Q: The target is a CopC domain-containing protein: MWLGLTPPAGAHAFLSGSDPAPEAVLDDLPGAVRLSFSEPVEVNASLFKVYPLAADDDLLRLKAAAGQLVSRVLRQRGDEDQRADAGVAADRGASSEIQILLKEGLAPGPYVVMWRVLSVDTHVTEGFFVFIVQPAGEE

The starting antibody Fv, numbered sequentially along each chain, is: VH: EVQLQQSGAELVKPGASVKLSCTASGFTITTHFIHWVKQRPEQGLEWIGRIHLELGYIKYDPKFQGKATITADTSSNSAYLQLSSLTSEDTAVYYCSRTGDSGSLEYWGQGTLVTVSA VL: DIQMTQSPSSLSASLGGKVTITCKASQDIRRSLAWYQHKPGKGPRLLIHYASSLEPGIPSRFSGSGSGRDYSFSISNLEPEDIATYYCLQQRGTSTFGGGTKLEIK

A model of the two together, with the target as the first chain:
Amino acid sequence: MWLGLTPPAGAHAFLSGSDPAPEAVLDDLPGAVRLSFSEPVEVNASLFKVYPLAADDDLLRLKAAAGQLVSRVLRQRGDEDQRADAGVAADRGASSEIQILLKEGLAPGPYVVMWRVLSVDTHVTEGFFVFIVQPAGEE
Amino acid sequence: EVQLQQSGAELVKPGASVKLSCTASGFTITTHFIHWVKQRPEQGLEWIGRIHLELGYIKYDPKFQGKATITADTSSNSAYLQLSSLTSEDTAVYYCSRTGDSGSLEYWGQGTLVTVSA
Amino acid sequence: DIQMTQSPSSLSASLGGKVTITCKASQDIRRSLAWYQHKPGKGPRLLIHYASSLEPGIPSRFSGSGSGRDYSFSISNLEPEDIATYYCLQQRGTSTFGGGTKLEIK
Repeated sequence: MWLGLTPPAGAHAFLSGSDPAPEAVLDDLPGAVRLSFSEPVEVNASLFKVYPLAADDDLLRLKAAAGQLVSRVLRQRGDEDQRADAGVAADRGASSEIQILLKEGLAPGPYVVMWRVLSVDTHVTEGFFVFIVQPAGEE
Repeated sequence: EVQLQQSGAELVKPGASVKLSCTASGFTITTHFIHWVKQRPEQGLEWIGRIHLELGYIKYDPKFQGKATITADTSSNSAYLQLSSLTSEDTAVYYCSRTGDSGSLEYWGQGTLVTVSA
Repeated sequence: DIQMTQSPSSLSASLGGKVTITCKASQDIRRSLAWYQHKPGKGPRLLIHYASSLEPGIPSRFSGSGSGRDYSFSISNLEPEDIATYYCLQQRGTSTFGGGTKLEIK
């Protein structure tokens, strides 16, 4: 089908940066997760969550477990007690920079950051990444 | 086949309210963006706002804040435009539209004439 | 809010001729702009999305171009059915129609 009329890509929002970076290994839990998107996203029509993951030394199994969890919980309502995040820092509009606040007292271990975002051009995209917080080790 | 059927013409008095409907066939209205557009004689087209109920999205042109209320209802498979505190400036044809895959307004209802007259 | 300035407000042209209509946005809209044809008694018709992408079934004599704040729409080989009012619509954030261009065939 050589002459297919494919619509040009609209302005989709995809992750262009983050802190922590995807698959980062950290010594301490951050107070927040920051996400940068390639387009502004409509904060009130977007979902952002952070969940703890069960420990696993194998990064591939960890990422697979993260993907399975995302498929179950990303759109789930009423899950505040299961999440590691305390929601998005207040912003009442569209932004390409998102700050997800983390709860206090979180344990070391792996976490998944997940989202479903609506771009200002009204395109929906989803994604996730993991990061790992090492237990306090060396004295 | 995607179709949008709008409610019939309205003749209303100044100060009243009116609620217009836009019923979808061939798709589920709450899972798509529905836009409302005003067309006055000699004034051209004006975008009123859009809704996507599943995403929890409602947005209005600032000129219509307080004038227009857009809602959608799964059971009737319909979107609604309510206009309040009607004046002669509200006399217009009102269109509903659904976006296509590109995000542009591909599918249109036939329009509803609202006439505001003492 | 983004303002859209559409020019001209009216045009008169000959059959077989070419016309060009412009829309200028008050800020960069990243090609999030479409062109519509509107005839009395009918709903508007989408012609072009994303500044330059022709909708299925729309003749290739219709074209669009532009980026940033500046966008153009042209009809070549004008036919009688092209008598209509034409509008741009930007859809970045909110949406805003241009003021429209009434096309007449002389």

A: All structures and outcomes here are computed predictions, and real binding may differ.

Q: With H: and L: marking the antibody's heavy and light chains, and target residues unprefixed, what does H:p.Ser102Glu/H:p.Gly103Lys do?

A: In CDR-H3, H:Ser102 only grazes His123, and H:Gly103 has no stable contact. The mutant is predicted to bind better and becomes the best design so far. H:Glu102 still just grazes His123, while H:Lys103 lies against Thr122 and His123. That added packing may explain the gain, though neither substitution is tested alone.

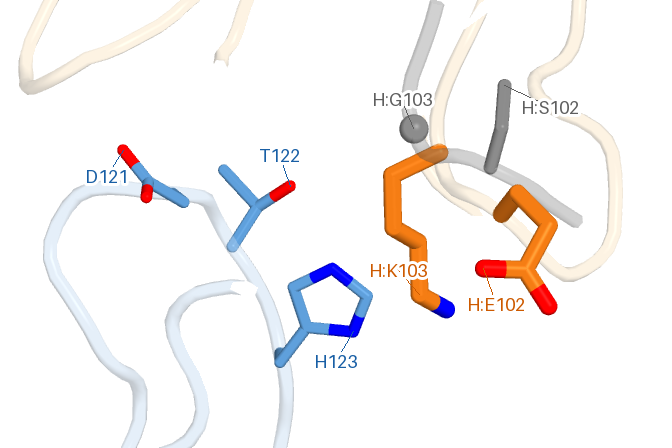
H:p.Ser102Glu/H:p.Gly103Lys, with old side chains gray, new ones orange, and target residues Asp121, Thr122 and His123 blue. Throughout, dashed lines are the polar contacts of just the one model drawn; a bond that most other predictions lack is treated as absent in the text.

Q: Building on that, what about H:p.Tyr57Phe/L:p.Arg92Lys?

A: H:Tyr57 in CDR-H2 rests against Glu42, Ala45 and Leu118. L:Arg92 in CDR-L3 forms salt bridges with Glu39 and Asp121 and touches Val120. The pair is expected to hurt greatly and is dropped. No reliable arrangement of the complex emerges, so contacts cannot show whether the lost hydroxyl or the reshaped positive group matters.

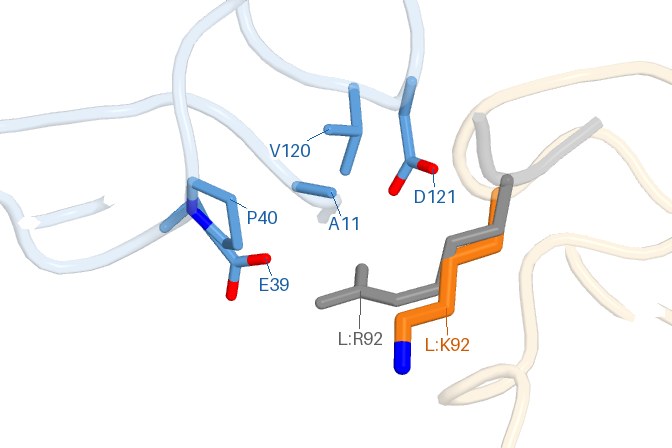
L:p.Arg92Lys, overlaid on the earlier design's pose, near Glu39, Val120 and Asp121.

Q: How does H:p.Lys103Tyr fare?

A: H:Lys103 contacts Thr122 and His123. With tyrosine, the antibody is predicted to bind about equally well, so lysine stays. The ring covers the same two residues, suggesting that this position supplies packing and does not need a charge.

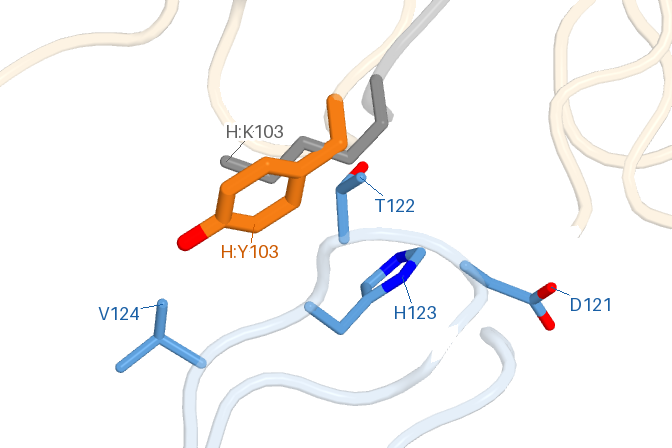
H:p.Lys103Tyr beside Thr122 and His123.

Q: And H:p.Leu55Trp/H:p.Lys59Tyr?

A: In CDR-H2, H:Leu55 leans on Arg116 and Leu118, and H:Lys59 forms a salt bridge with Glu42. This mutant is predicted to bind far worse and is set aside. The antibody docks differently, with H:Trp55 on Gly127 and Phe128, and H:Tyr59 on Ser16 and Gly17. Extra bulk, the missing charge pair or both may disfavor the original placement.

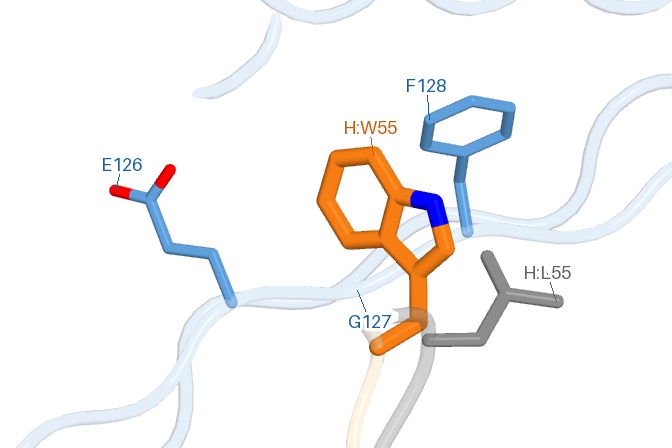
H:p.Leu55Trp near Glu126, Gly127 and Phe128, with the earlier binder overlaid on the mutant's pose.

Q: What happens with H:p.Phe33Asn/H:p.Lys103Ile/L:p.Ser32Arg?

A: H:Phe33 in CDR-H1 sits against Leu118 and Thr122, H:Lys103 meets Thr122 and His123, and L:Ser32 in CDR-L1 brushes Asp121. Together the substitutions are expected to hurt badly, and none is kept. The docking is too uncertain to read. Losing the aromatic ring or crowding a small residue's site with arginine are both plausible causes.

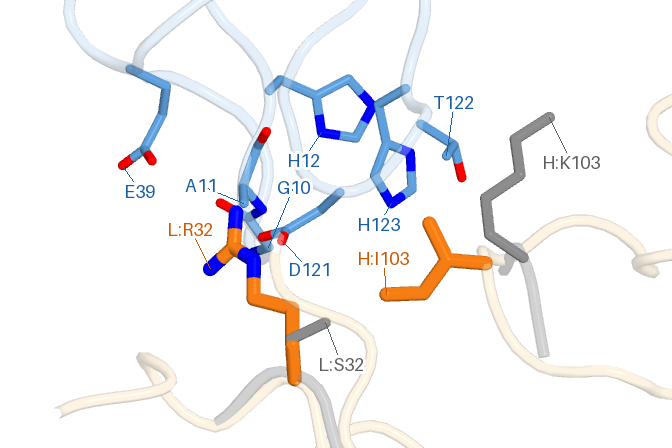
H:p.Lys103Ile/L:p.Ser32Arg, overlaid on the earlier design's pose, near Asp121, Thr122 and His123.

Q: What about H:p.Phe33Tyr/L:p.Arg92Gln?

A: H:Phe33 touches Leu118 and Thr122, while L:Arg92 pairs with Glu39 and Asp121 and lies along Val120. The mutant is predicted to bind much worse and is discarded. It has no dependable placement. The added hydroxyl may fit poorly, or glutamine may fail to replace arginine's contacts.

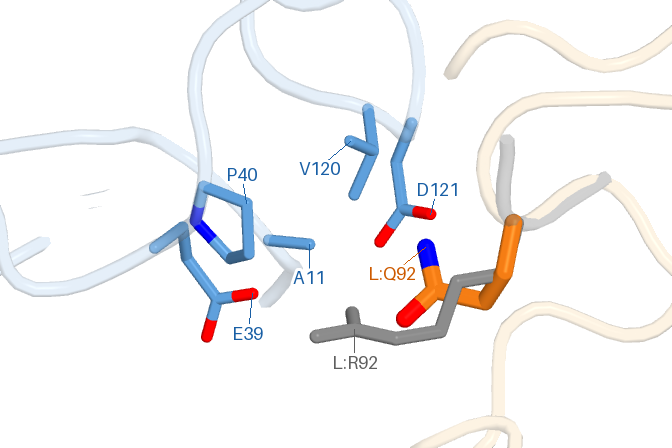
L:p.Arg92Gln, overlaid on the earlier design's pose, near Glu39, Val120 and Asp121.

Q: What does H:p.Tyr57Leu do?

A: H:Tyr57 spans Glu42, Ala45 and Leu118. This substitution alone is expected to hurt severely, so tyrosine stays. The new contacts are uncertain, but a shorter, branched side chain probably cannot cover this partly polar, partly hydrophobic patch as a flat ring with a hydroxyl does.

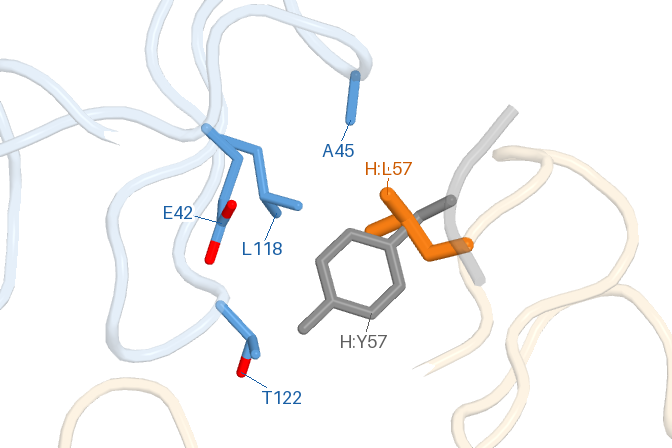
H:p.Tyr57Leu beside Glu42, Ala45 and Leu118.

Q: And H:p.Arg50Asn/H:p.Tyr57Ala/L:p.Arg30Gly?

A: H:Arg50 in CDR-H2 lightly touches Val120 and Thr122, H:Tyr57 covers Glu42, Ala45 and Leu118, and L:Arg30 in CDR-L1 forms a salt bridge with Glu39. Predicted to bind far worse, this mutant is also left behind. Its position on the target is unresolved. Shortening all three side chains likely sacrifices both packing and charge attraction.

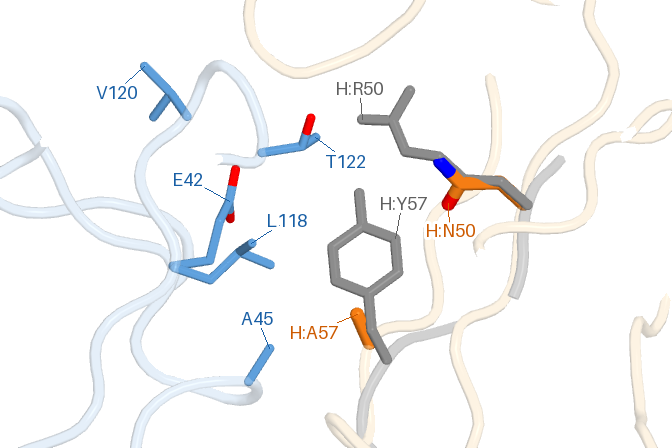
H:p.Arg50Asn/H:p.Tyr57Ala with Glu42, Ala45, Leu118, Val120 and Thr122.

Q: How does L:p.Tyr50Phe/L:p.Gly93Asn compare?

A: L:Tyr50 in CDR-L2 rests on Gly10, and L:Gly93 in CDR-L3 shares a backbone hydrogen bond with Val120. Predicted binding is essentially unchanged, and the pair is not adopted. L:Phe50 has no lasting contact, L:Asn93 only skims Val120, and L:Arg92 loses its Val120 packing and Asp121 salt bridge. The contacts do not explain why these losses cost so little.

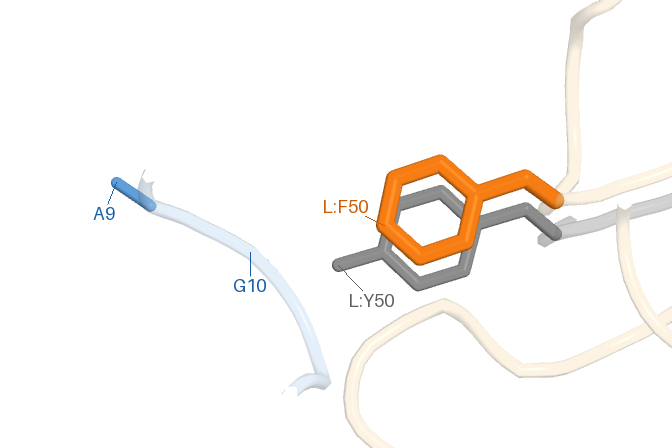
L:p.Tyr50Phe beside Ala9 and Gly10.

Q: What comes of H:p.Leu55Tyr/L:p.Tyr50Arg?

A: H:Leu55 contacts Arg116 and Leu118, and L:Tyr50 contacts Gly10. The combination is expected to hurt a great deal and is rejected. No trustworthy pose results. A large ring again replaces H:Leu55, hinting at limited room, but the new arginine could also be responsible.

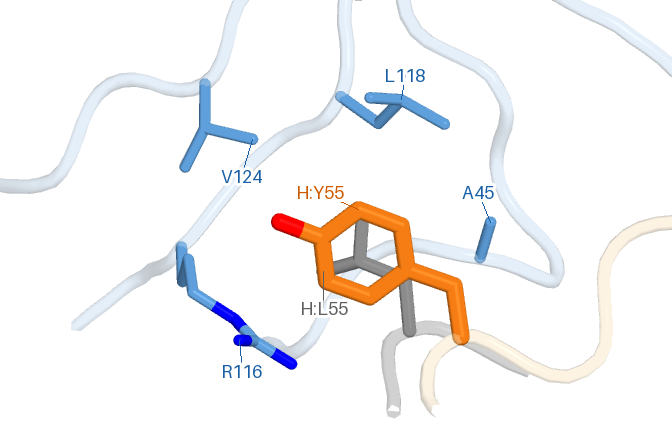
H:p.Leu55Tyr among Ala45, Arg116, Leu118 and Val124.

Q: What about L:p.Gln91Asn?

A: L:Gln91 in CDR-L3 makes only glancing contact with Val120 and Asp121. This mutant is predicted to bind better and becomes the best design so far. L:Asn91 forms hydrogen bonds with Thr122 and the backbone of Asp121. Being one carbon shorter apparently puts the amide where both partners can reach it.

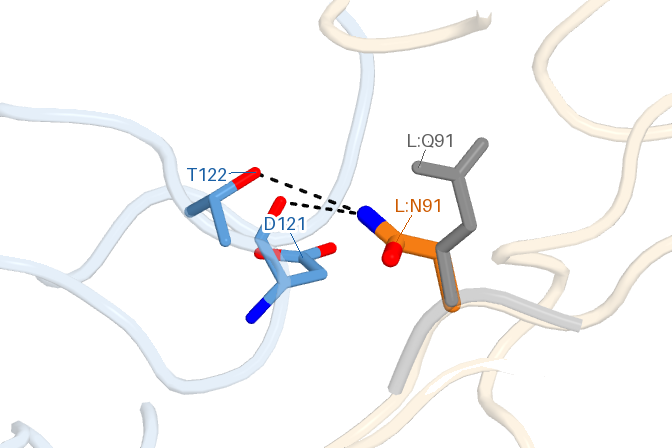
L:p.Gln91Asn beside Asp121 and Thr122.

Q: How does H:p.Asp101Asn/L:p.Arg30Asp fare?

A: H:Asp101 in CDR-H3 brushes His123, and L:Arg30 pairs with Glu39. The mutant is predicted to bind far worse, so neither substitution carries forward. H:Asn101 has no persistent contact, and L:Asp30 puts a negative charge near Glu39. Turning attraction into repulsion is a plausible cause, although that change is not isolated.

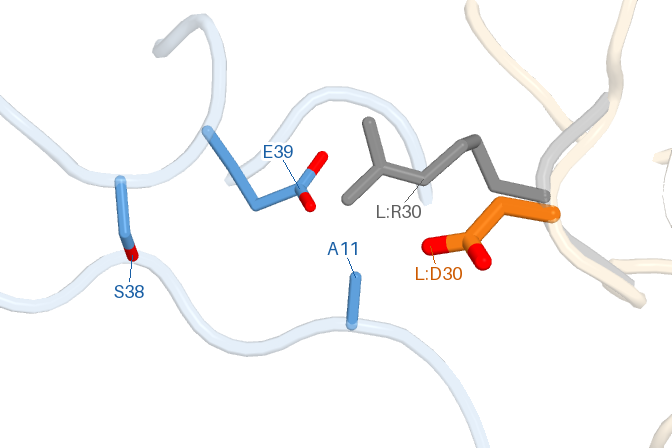
L:p.Arg30Asp near Ala11, Ser38 and Glu39.

Q: And H:p.Glu102Thr/L:p.Asn91Leu?

A: H:Glu102 grazes His123, and L:Asn91 hydrogen-bonds to Asp121 and Thr122. The pair is expected to hurt and is not kept. H:Thr102 makes no regular contact, L:Leu91 merely skims Val120 and Asp121, and both H:Arg50 and H:Lys103 lose their packing against Thr122. Leucine's side chain cannot form hydrogen bonds, which probably contributes.

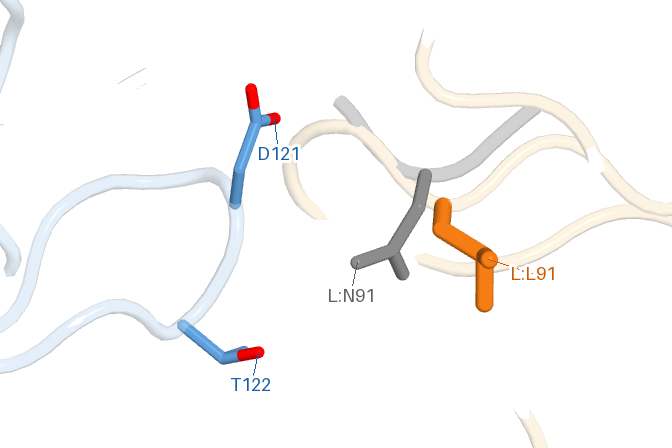
L:p.Asn91Leu beside Asp121 and Thr122.

Q: What does H:p.Thr31Asp/H:p.Gly56Asp/L:p.Arg92Tyr do?

A: H:Thr31 in CDR-H1 and H:Gly56 in CDR-H2 have no stable contacts, while L:Arg92 now pairs with Glu39 and touches Val120. The trio is expected to help and becomes the best design so far. Neither aspartate engages the target, and L:Tyr92 keeps the Val120 packing without the salt bridge. Elsewhere, H:Glu54 gains a salt bridge with Arg116. A more acidic CDR-H2 may suit that arginine, and a ring may suit Val120, but no single substitution can take the credit.

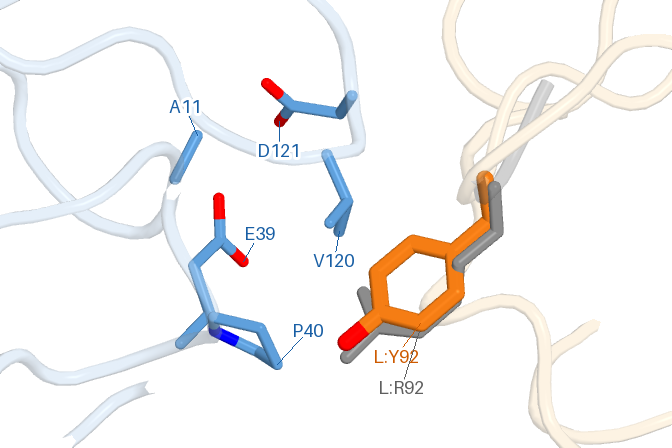
L:p.Arg92Tyr near Glu39, Pro40, Val120 and Asp121.

Q: Which design is best overall?

A: It carries H:p.Thr31Asp/H:p.Gly56Asp/H:p.Ser102Glu/H:p.Gly103Lys/L:p.Gln91Asn/L:p.Arg92Tyr. It is predicted to bind far better than the starting antibody, with a confidently modelled interface. Its sequence is: VH: EVQLQQSGAELVKPGASVKLSCTASGFTITDHFIHWVKQRPEQGLEWIGRIHLELDYIKYDPKFQGKATITADTSSNSAYLQLSSLTSEDTAVYYCSRTGDEKSLEYWGQGTLVTVSA VL: DIQMTQSPSSLSASLGGKVTITCKASQDIRRSLAWYQHKPGKGPRLLIHYASSLEPGIPSRFSGSGSGRDYSFSISNLEPEDIATYYCLQNYGTSTFGGGTKLEIK

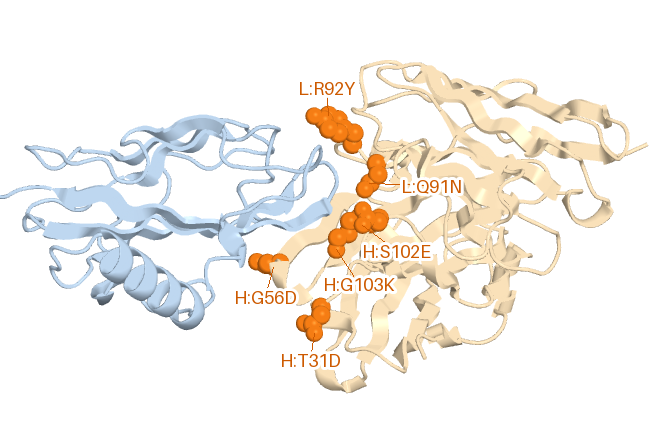
The whole final complex, with the target pale blue, the binder pale orange and side chains that differ from the start as orange spheres.

Q: What does this target want from a binder?

A: The predictions favor aromatic and hydrophobic packing around Leu118, supplied by H:Phe33, H:Leu55 and H:Tyr57. Complementary charges surround it: H:Glu54 with Arg116, H:Lys59 with Glu42, and L:Arg30 with Glu39.

Along Val120 to His123, they favor the short hydrogen-bonding amide of L:Asn91 and a sizeable side chain at H:103, either lysine or tyrosine. H:Arg50 rests on Thr122, and L:Gly93 bonds to the backbone of Val120. At L:92, arginine or tyrosine can cover Val120, so a positive charge there appears optional.

They disfavor leucine at H:57 most clearly. With less certainty, because the substitutions come in combinations, they also argue against large rings at H:55, replacing H:Phe33, an acid at L:30, leucine at L:91, and lysine or glutamine at L:92.